A methionine on one of the target's strands, with two more close by in the sequence, gives this binding site its character. The target is a copper-binding protein from Alphaproteobacteria, or possibly one domain of it, and the binder is a 63-residue minibinder. All structures and effects on binding described here are computed, not measured.

Target sequence: MTNIKALLTAATIFSAVSFTAHAQEFTRGTVKEIKADQEKVTVIHEELANLDMPAMTMVFNVADPAMLEQMSEGSEILFVADRVRGKLTIVDIQ

Starting binder sequence: SEERKRFIRYFRKKYEEMQAEGEYMTEDSLYSIAREFTGSDDPVILDKYFAIQMRWLASGNFQ

Folding the sequences together gives this model.
């Protein structure tokens, strides 16, 4: 009987940590062009509040080349951008 | 500020030229425009002008 309370507490903490880790706001954008050989993608994106960037078209690096396989030119993506070593970079994608 | 106004006119011209040529904005092109206008490679100066570019783009004022 005592293990049931411990399991519920652990599950609750784990779920809260998961939501906190996913707390960054995703931004909607449309993939305009993929330059896979340069690991770059051009995105028509909505406001990036974390970077003080308005809605615009911009070229991003990708933090992980595998992300490019989740994109197609003309498709809509939900992504997080940040500066990695001073360069604008997609660091997460749904 | 008069320098800010001169820069905004300069940046708008460059932005319109890029649009006419079908070129996309990159971080390098935005910093290159600031470098050309100021004649400086000082990152503190260039970051100031990058912020001005971002405010102008956010205003939606492309006149």
């Amino acid at each position: 009987m005592t293990n049931i309370k411990a399991l519920l507490t652990a599950a609750t903490i784990f779920s809260a940590v998961s939501f906190t880790a996913h707390a960054q706001e995703f931004t909607r954008g449309t993939v305009k062009e993929i330059k896979a050989d340069q690991e770059k993608v051009t995105v028509i994106h909505e406001e990036l509040a974390n970077l003080d960037m308005p809605a615009m078209t911009m070229v991003f690096n990708v933090a992980d080349p595998a992300m490019l396989e989740q994109m197609s030119e003309g498709s809509e993506i939900l992504f997080v951008a940040d500066r990695v070593r001073g360069k604008l970079t997609i660091v997460d994608i749904q | 500020s008069e320098e800010r106004k001169r820069f905004i006119r300069y940046f708008r011209k460059k932005y319109e030229e890029m649009q006419a040529e079908g070129e996309y904005m990159t971080e390098d092109s935005l910093y290159s425009i600031a470098r050309e206008f100021t004649g400086s490679d000082d990152p503190v100066i260039l970051d100031k002008y990058f912020a001005i570019q971002m405010r102008w783009l956010a205003s939606g004022n492309f006149q």

That methionine is the target's M56, and its neighbours are M53 and M58. The starting binder meets the site with a loop (Y24, M25 and T26), with E27 on its second helix, and with M54, L57 and A58 on its third. Each round mutates the working design, the best binder so far, and is compared with it.

What does Y24→L do in the binder's loop, where the tyrosine rests against the target's K32, T42 and T57?

Prediction: The variant comes out behind, and the starting binder remains the working design. It cannot be placed reliably on the target. A purely hydrophobic leucine is probably a poor partner for a lysine and two threonines.

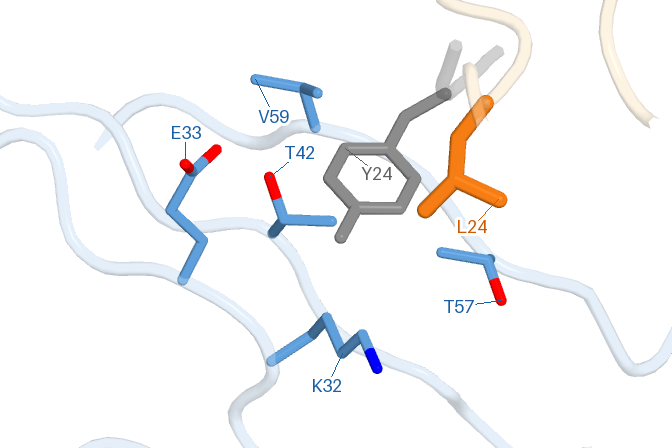
Y24→L overlaid on the earlier design's pose, with the old side chain gray, the new one orange and target residues, including K32, T42 and T57, blue. The close-ups each come from a single predicted structure, whose polar contacts are dashed; the discussion ignores those that don't recur across predictions.

How does Y24→D fare, replacing the same tyrosine against the target's K32, T42 and T57?

Prediction: Aspartate comes out ahead and enters the working design. It touches the target's K32 and T42, forming a salt bridge with the first and a hydrogen bond with the second. These polar contacts seem to outweigh the like charge of the target's E33 nearby. Elsewhere, binder L30 now meets target M58, and binder M54 meets target M56.

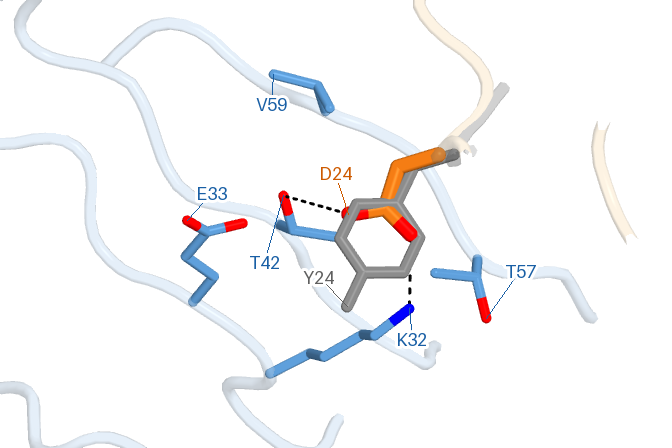
Y24→D beside target residues K32, E33 and T42.

What follows from M25→R, given that this loop methionine lies against the target's M56 and shares a backbone hydrogen bond with its V59?

Prediction: The design falls far behind, and methionine stays. No dependable bound arrangement emerges, plausibly because a charged group is costly to bury against the target's methionine.

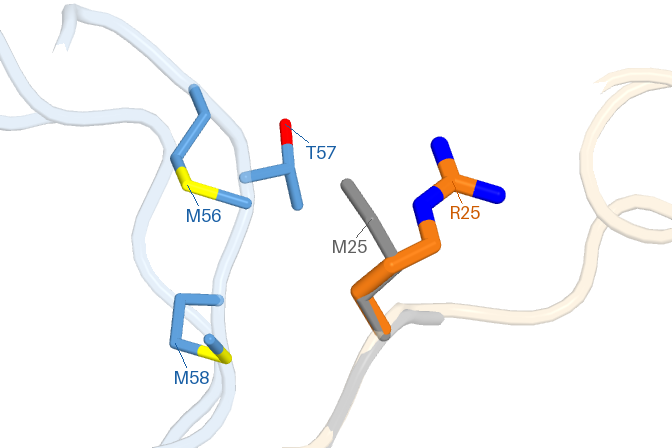
M25→R with target residues M56, T57 and M58.

What about E27→N + M54→A? Binder E27 forms a salt bridge with target R83, touches target L88 and hydrogen bonds to its backbone, while binder M54 lies against target M53, P54 and M56.

Prediction: The pair comes out far behind and is dropped, its position on the target left uncertain. One mutation removes a charge and the other most of a hydrophobic side chain, so either or both could be responsible.

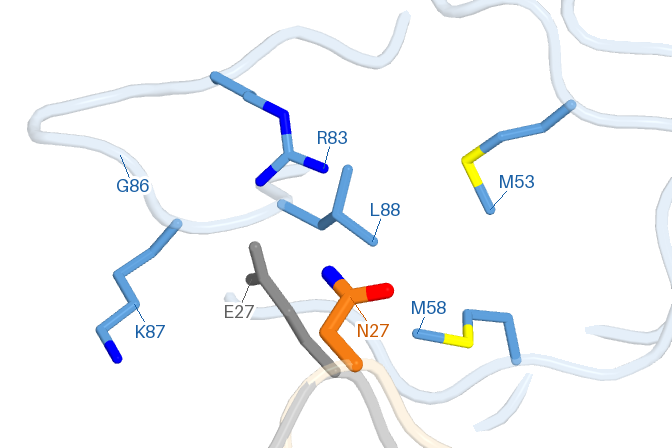
E27→N overlaid on the earlier design's pose, near target R83, K87 and L88.

How does M25→Y go, putting a ring where the binder's methionine meets target M56 and bonds to the backbone of target V59?

Prediction: Tyrosine lands far behind, so the working design is unchanged. The variant has no trustworthy placement. A broad, rigid ring may not fit where a flexible methionine does.

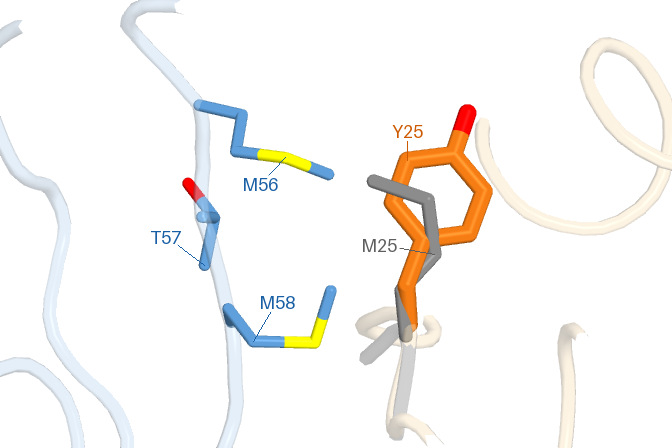
M25→Y beside target M56, T57 and M58.

What happens with D24→G, where the binder's aspartate has a salt bridge to target K32 and a hydrogen bond to target T42?

Prediction: Glycine comes out behind, and aspartate is retained. How this variant would sit on the target is unclear. Without a side chain it can make neither interaction, and it may also loosen the loop.

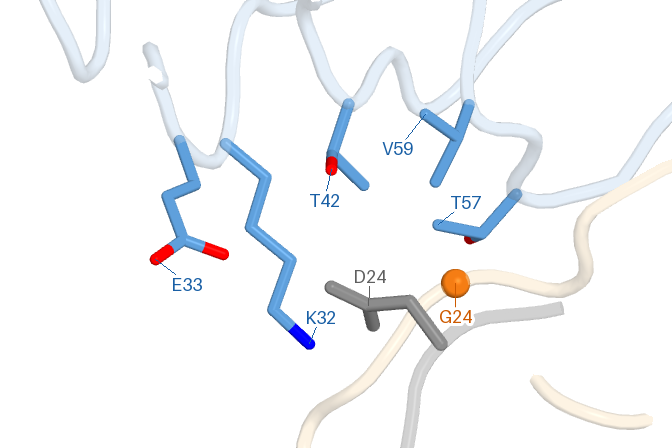
D24→G with target K32, E33 and T42.

Where does T26→I leave the design, when this loop threonine leans on the target's V59?

Prediction: It ends up far behind, without a reliable bound structure, and the mutation is discarded. Isoleucine might seem a natural partner for valine, but it adds bulk to an already branched side chain and removes a hydroxyl, which this loop may not tolerate.

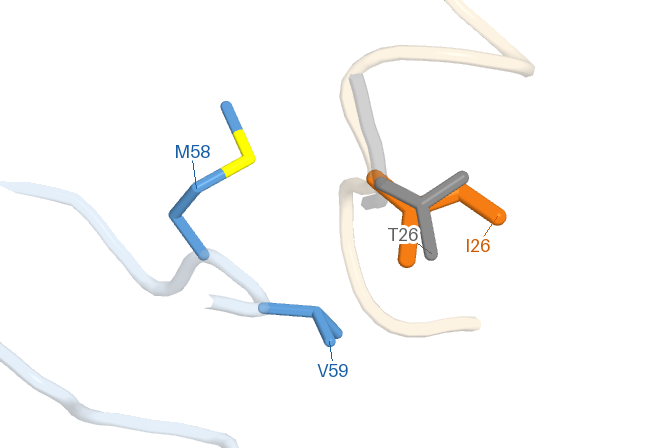
T26→I near target M58 and V59.

What comes of E21→R + M25→L? Binder E21, on the first helix, has no lasting contact with the target, while binder M25 touches target M56 and pairs its backbone with target V59.

Prediction: Together they come out ahead, and both are carried forward. Leucine preserves the methionine's contacts, arginine finds no steady partner, and binder D24 loses its hydrogen bond to target T42. The contacts do not explain the gain, and neither mutation can be credited alone.

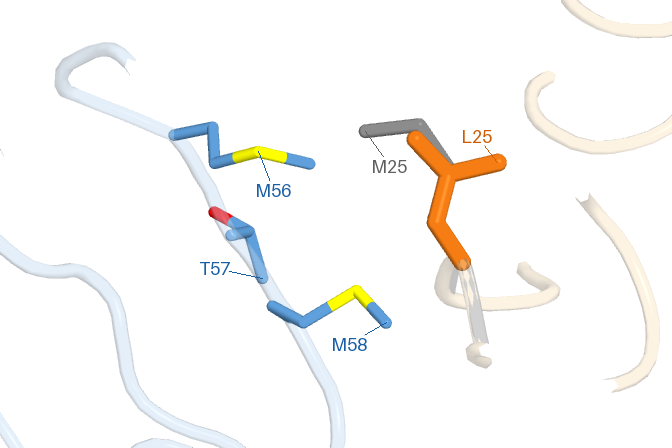
M25→L alongside target M56, T57 and M58.

What is the effect of N61→V on the binder's third helix, where asparagine hydrogen bonds to the backbone of target A55?

Prediction: The two designs come out about level, and asparagine stays. Valine makes no persistent contact with the target, which suggests that this hydrogen bond near the binder's end contributes little.

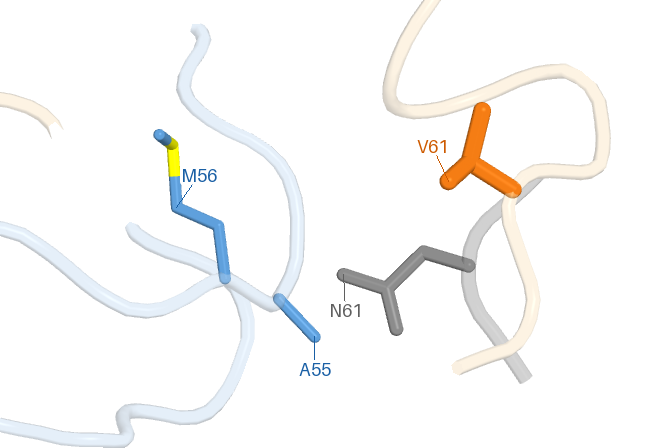
N61→V near target A55 and M56.

How does T26→S turn out, at the loop threonine that rests on target V59?

Prediction: Serine comes out ahead and joins the working design. It still touches target V59, and binder D24 now reaches target T57. Serine keeps the hydroxyl while shedding a methyl group, perhaps letting the loop settle more comfortably against the strand.

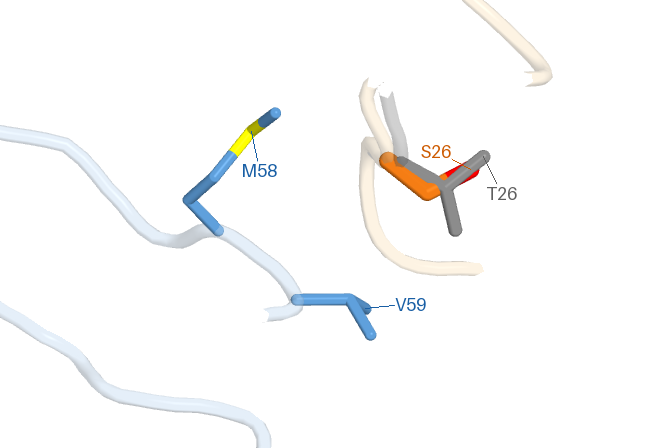
T26→S with target M58 and V59.

And L25→V, where the binder's leucine contacts target M56 and makes the backbone hydrogen bond to target V59?

Prediction: Valine puts the design far behind, so leucine remains. It keeps both contacts and also touches target M58, but binder L30 loses its own contact with that methionine. A shorter side chain that branches next to the backbone may disturb the surrounding packing, so an added contact need not be a gain.

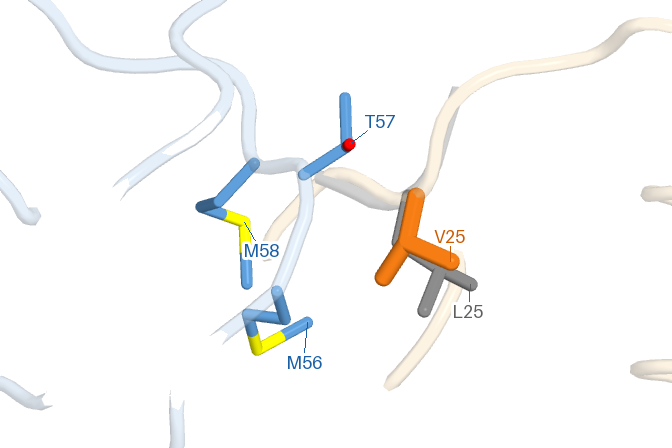
L25→V beside target M56, T57 and M58.

What does D28→N do on the binder's second helix, where aspartate forms a salt bridge with target K87?

Prediction: The result is roughly a tie, and aspartate is kept. Asparagine has no regular partner on the target, while binder E27 now touches target K87. Either the salt bridge is worth little or the new contact makes up for it.

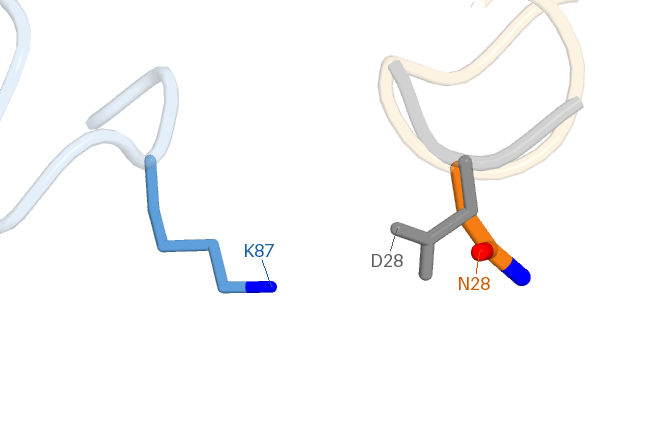
D28→N with target K87.

How does D24→E compare, given that the binder's aspartate touches target K32, T42 and T57, pairs with the lysine's charge and lies close to target E33?

Prediction: Glutamate comes out far behind and is not adopted. It touches only target T42, the salt bridge is gone, and binder M54 parts from target M56. Since the charge is unchanged, the likely cause is length: an extra methylene group puts the carboxylate out of position.

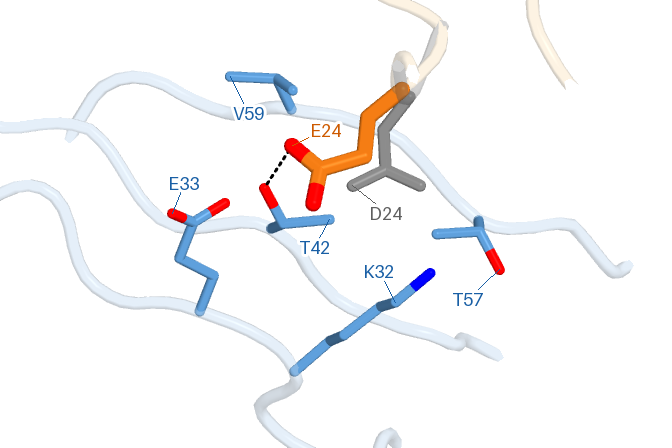
D24→E among target K32, E33, T42 and T57.

What happens when L25→M restores the original residue, in place of the leucine that meets target M56 and the backbone of target V59?

Prediction: Methionine comes out about even, and the working design keeps leucine. Both contacts persist, while target K87 gains a contact with binder E27 and loses its salt bridge to binder D28. The two side chains look interchangeable here. That hints that E21→R mattered in the earlier pair, though it is never tested alone.

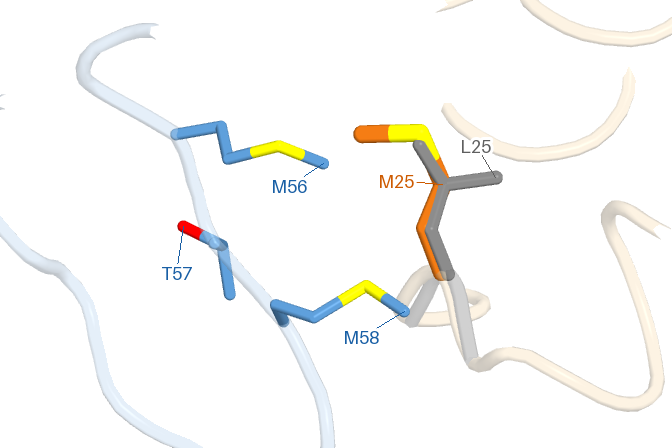
L25→M with target M56, T57 and M58.

What about F50→Y on the binder's third helix, where phenylalanine only grazes target R83?

Prediction: The variant is neither clearly ahead nor behind, and phenylalanine stays. Tyrosine just brushes target M53 and R83. Binder E27 picks up a contact with target M58, and binder D28 loses its salt bridge to target K87. The added hydroxyl apparently finds nothing substantial to do.

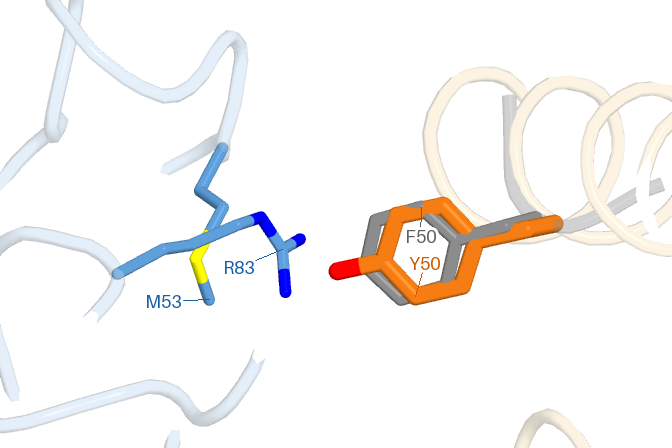
F50→Y near target M53 and R83.

How does S26→M fare, replacing the loop serine that lies against target V59?

Prediction: Methionine comes out behind, leaving serine in place. It touches target K40 as well as V59, while binder D24 regains its hydrogen bond to target T42 and loses contact with target T57. The larger side chain may shift the loop, in keeping with a preference for something small and polar here.

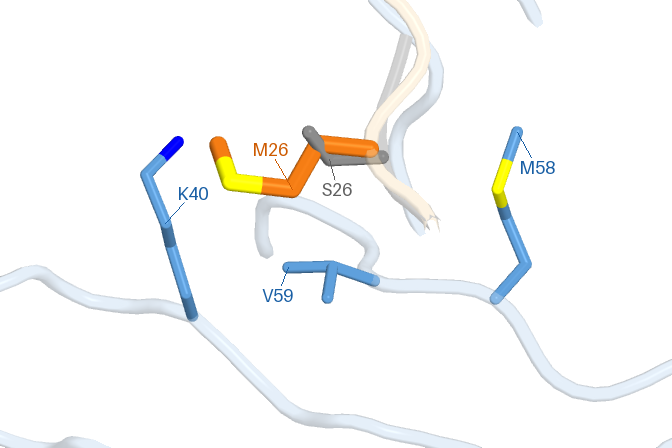
S26→M beside target K40, M58 and V59.

What results from F50→W, at the binder phenylalanine that makes only glancing contact with target R83?

Prediction: Tryptophan comes out ahead and becomes part of the working design. It rests against target L88. Its larger double ring probably reaches a hydrophobic surface that phenylalanine and tyrosine do not.

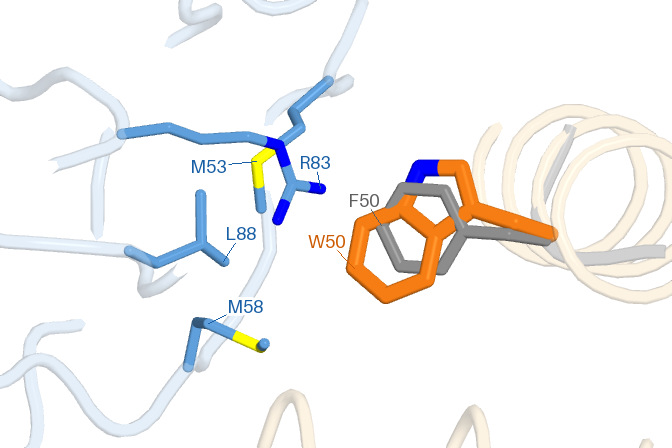
F50→W with target M53, M58, R83 and L88.

The best design overall carries E21→R + Y24→D + M25→L + T26→S + F50→W. It comes out far ahead of the starting binder in the prediction, and its interface is modelled with confidence.

Final binder sequence: SEERKRFIRYFRKKYEEMQARGEDLSEDSLYSIAREFTGSDDPVILDKYWAIQMRWLASGNFQ

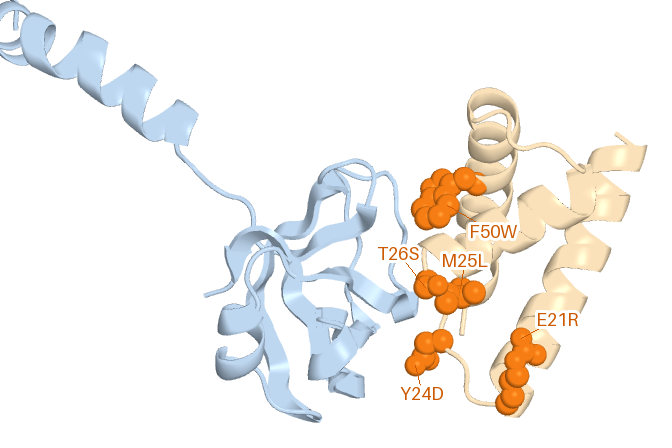
The whole final complex, with the target pale blue, the binder pale orange and the side chains that differ from the start as orange spheres.

What, then, does this target want from a binder?

The predictions favor a closely fitted loop at binder positions 24 to 26. Position 24 does best with aspartate, a short acid facing the target's K32 and T42. Position 25 suits leucine or methionine, lying against target M56 while the backbone bonds to target V59. Position 26 does best with a small, polar serine.

Around that loop, the favored design covers the target's hydrophobic residues with its own: binder L30 on target M58, binder W50 on target L88, and binder M54, L57 and A58 over the target's M53, P54 and M56. Binder E27 pairs with target R83 and is best kept along with binder M54, although their separate contributions are unknown. Binder positions 28 and 61 tolerate the substitutions tried, and binder R21 is retained without an evident interface role.

The predictions disfavor leucine, glycine or the longer glutamate at binder position 24, and the larger hydrophobic isoleucine or methionine at 26. At 25, they argue against the charge of arginine, the ring of tyrosine and the short, branched side chain of valine.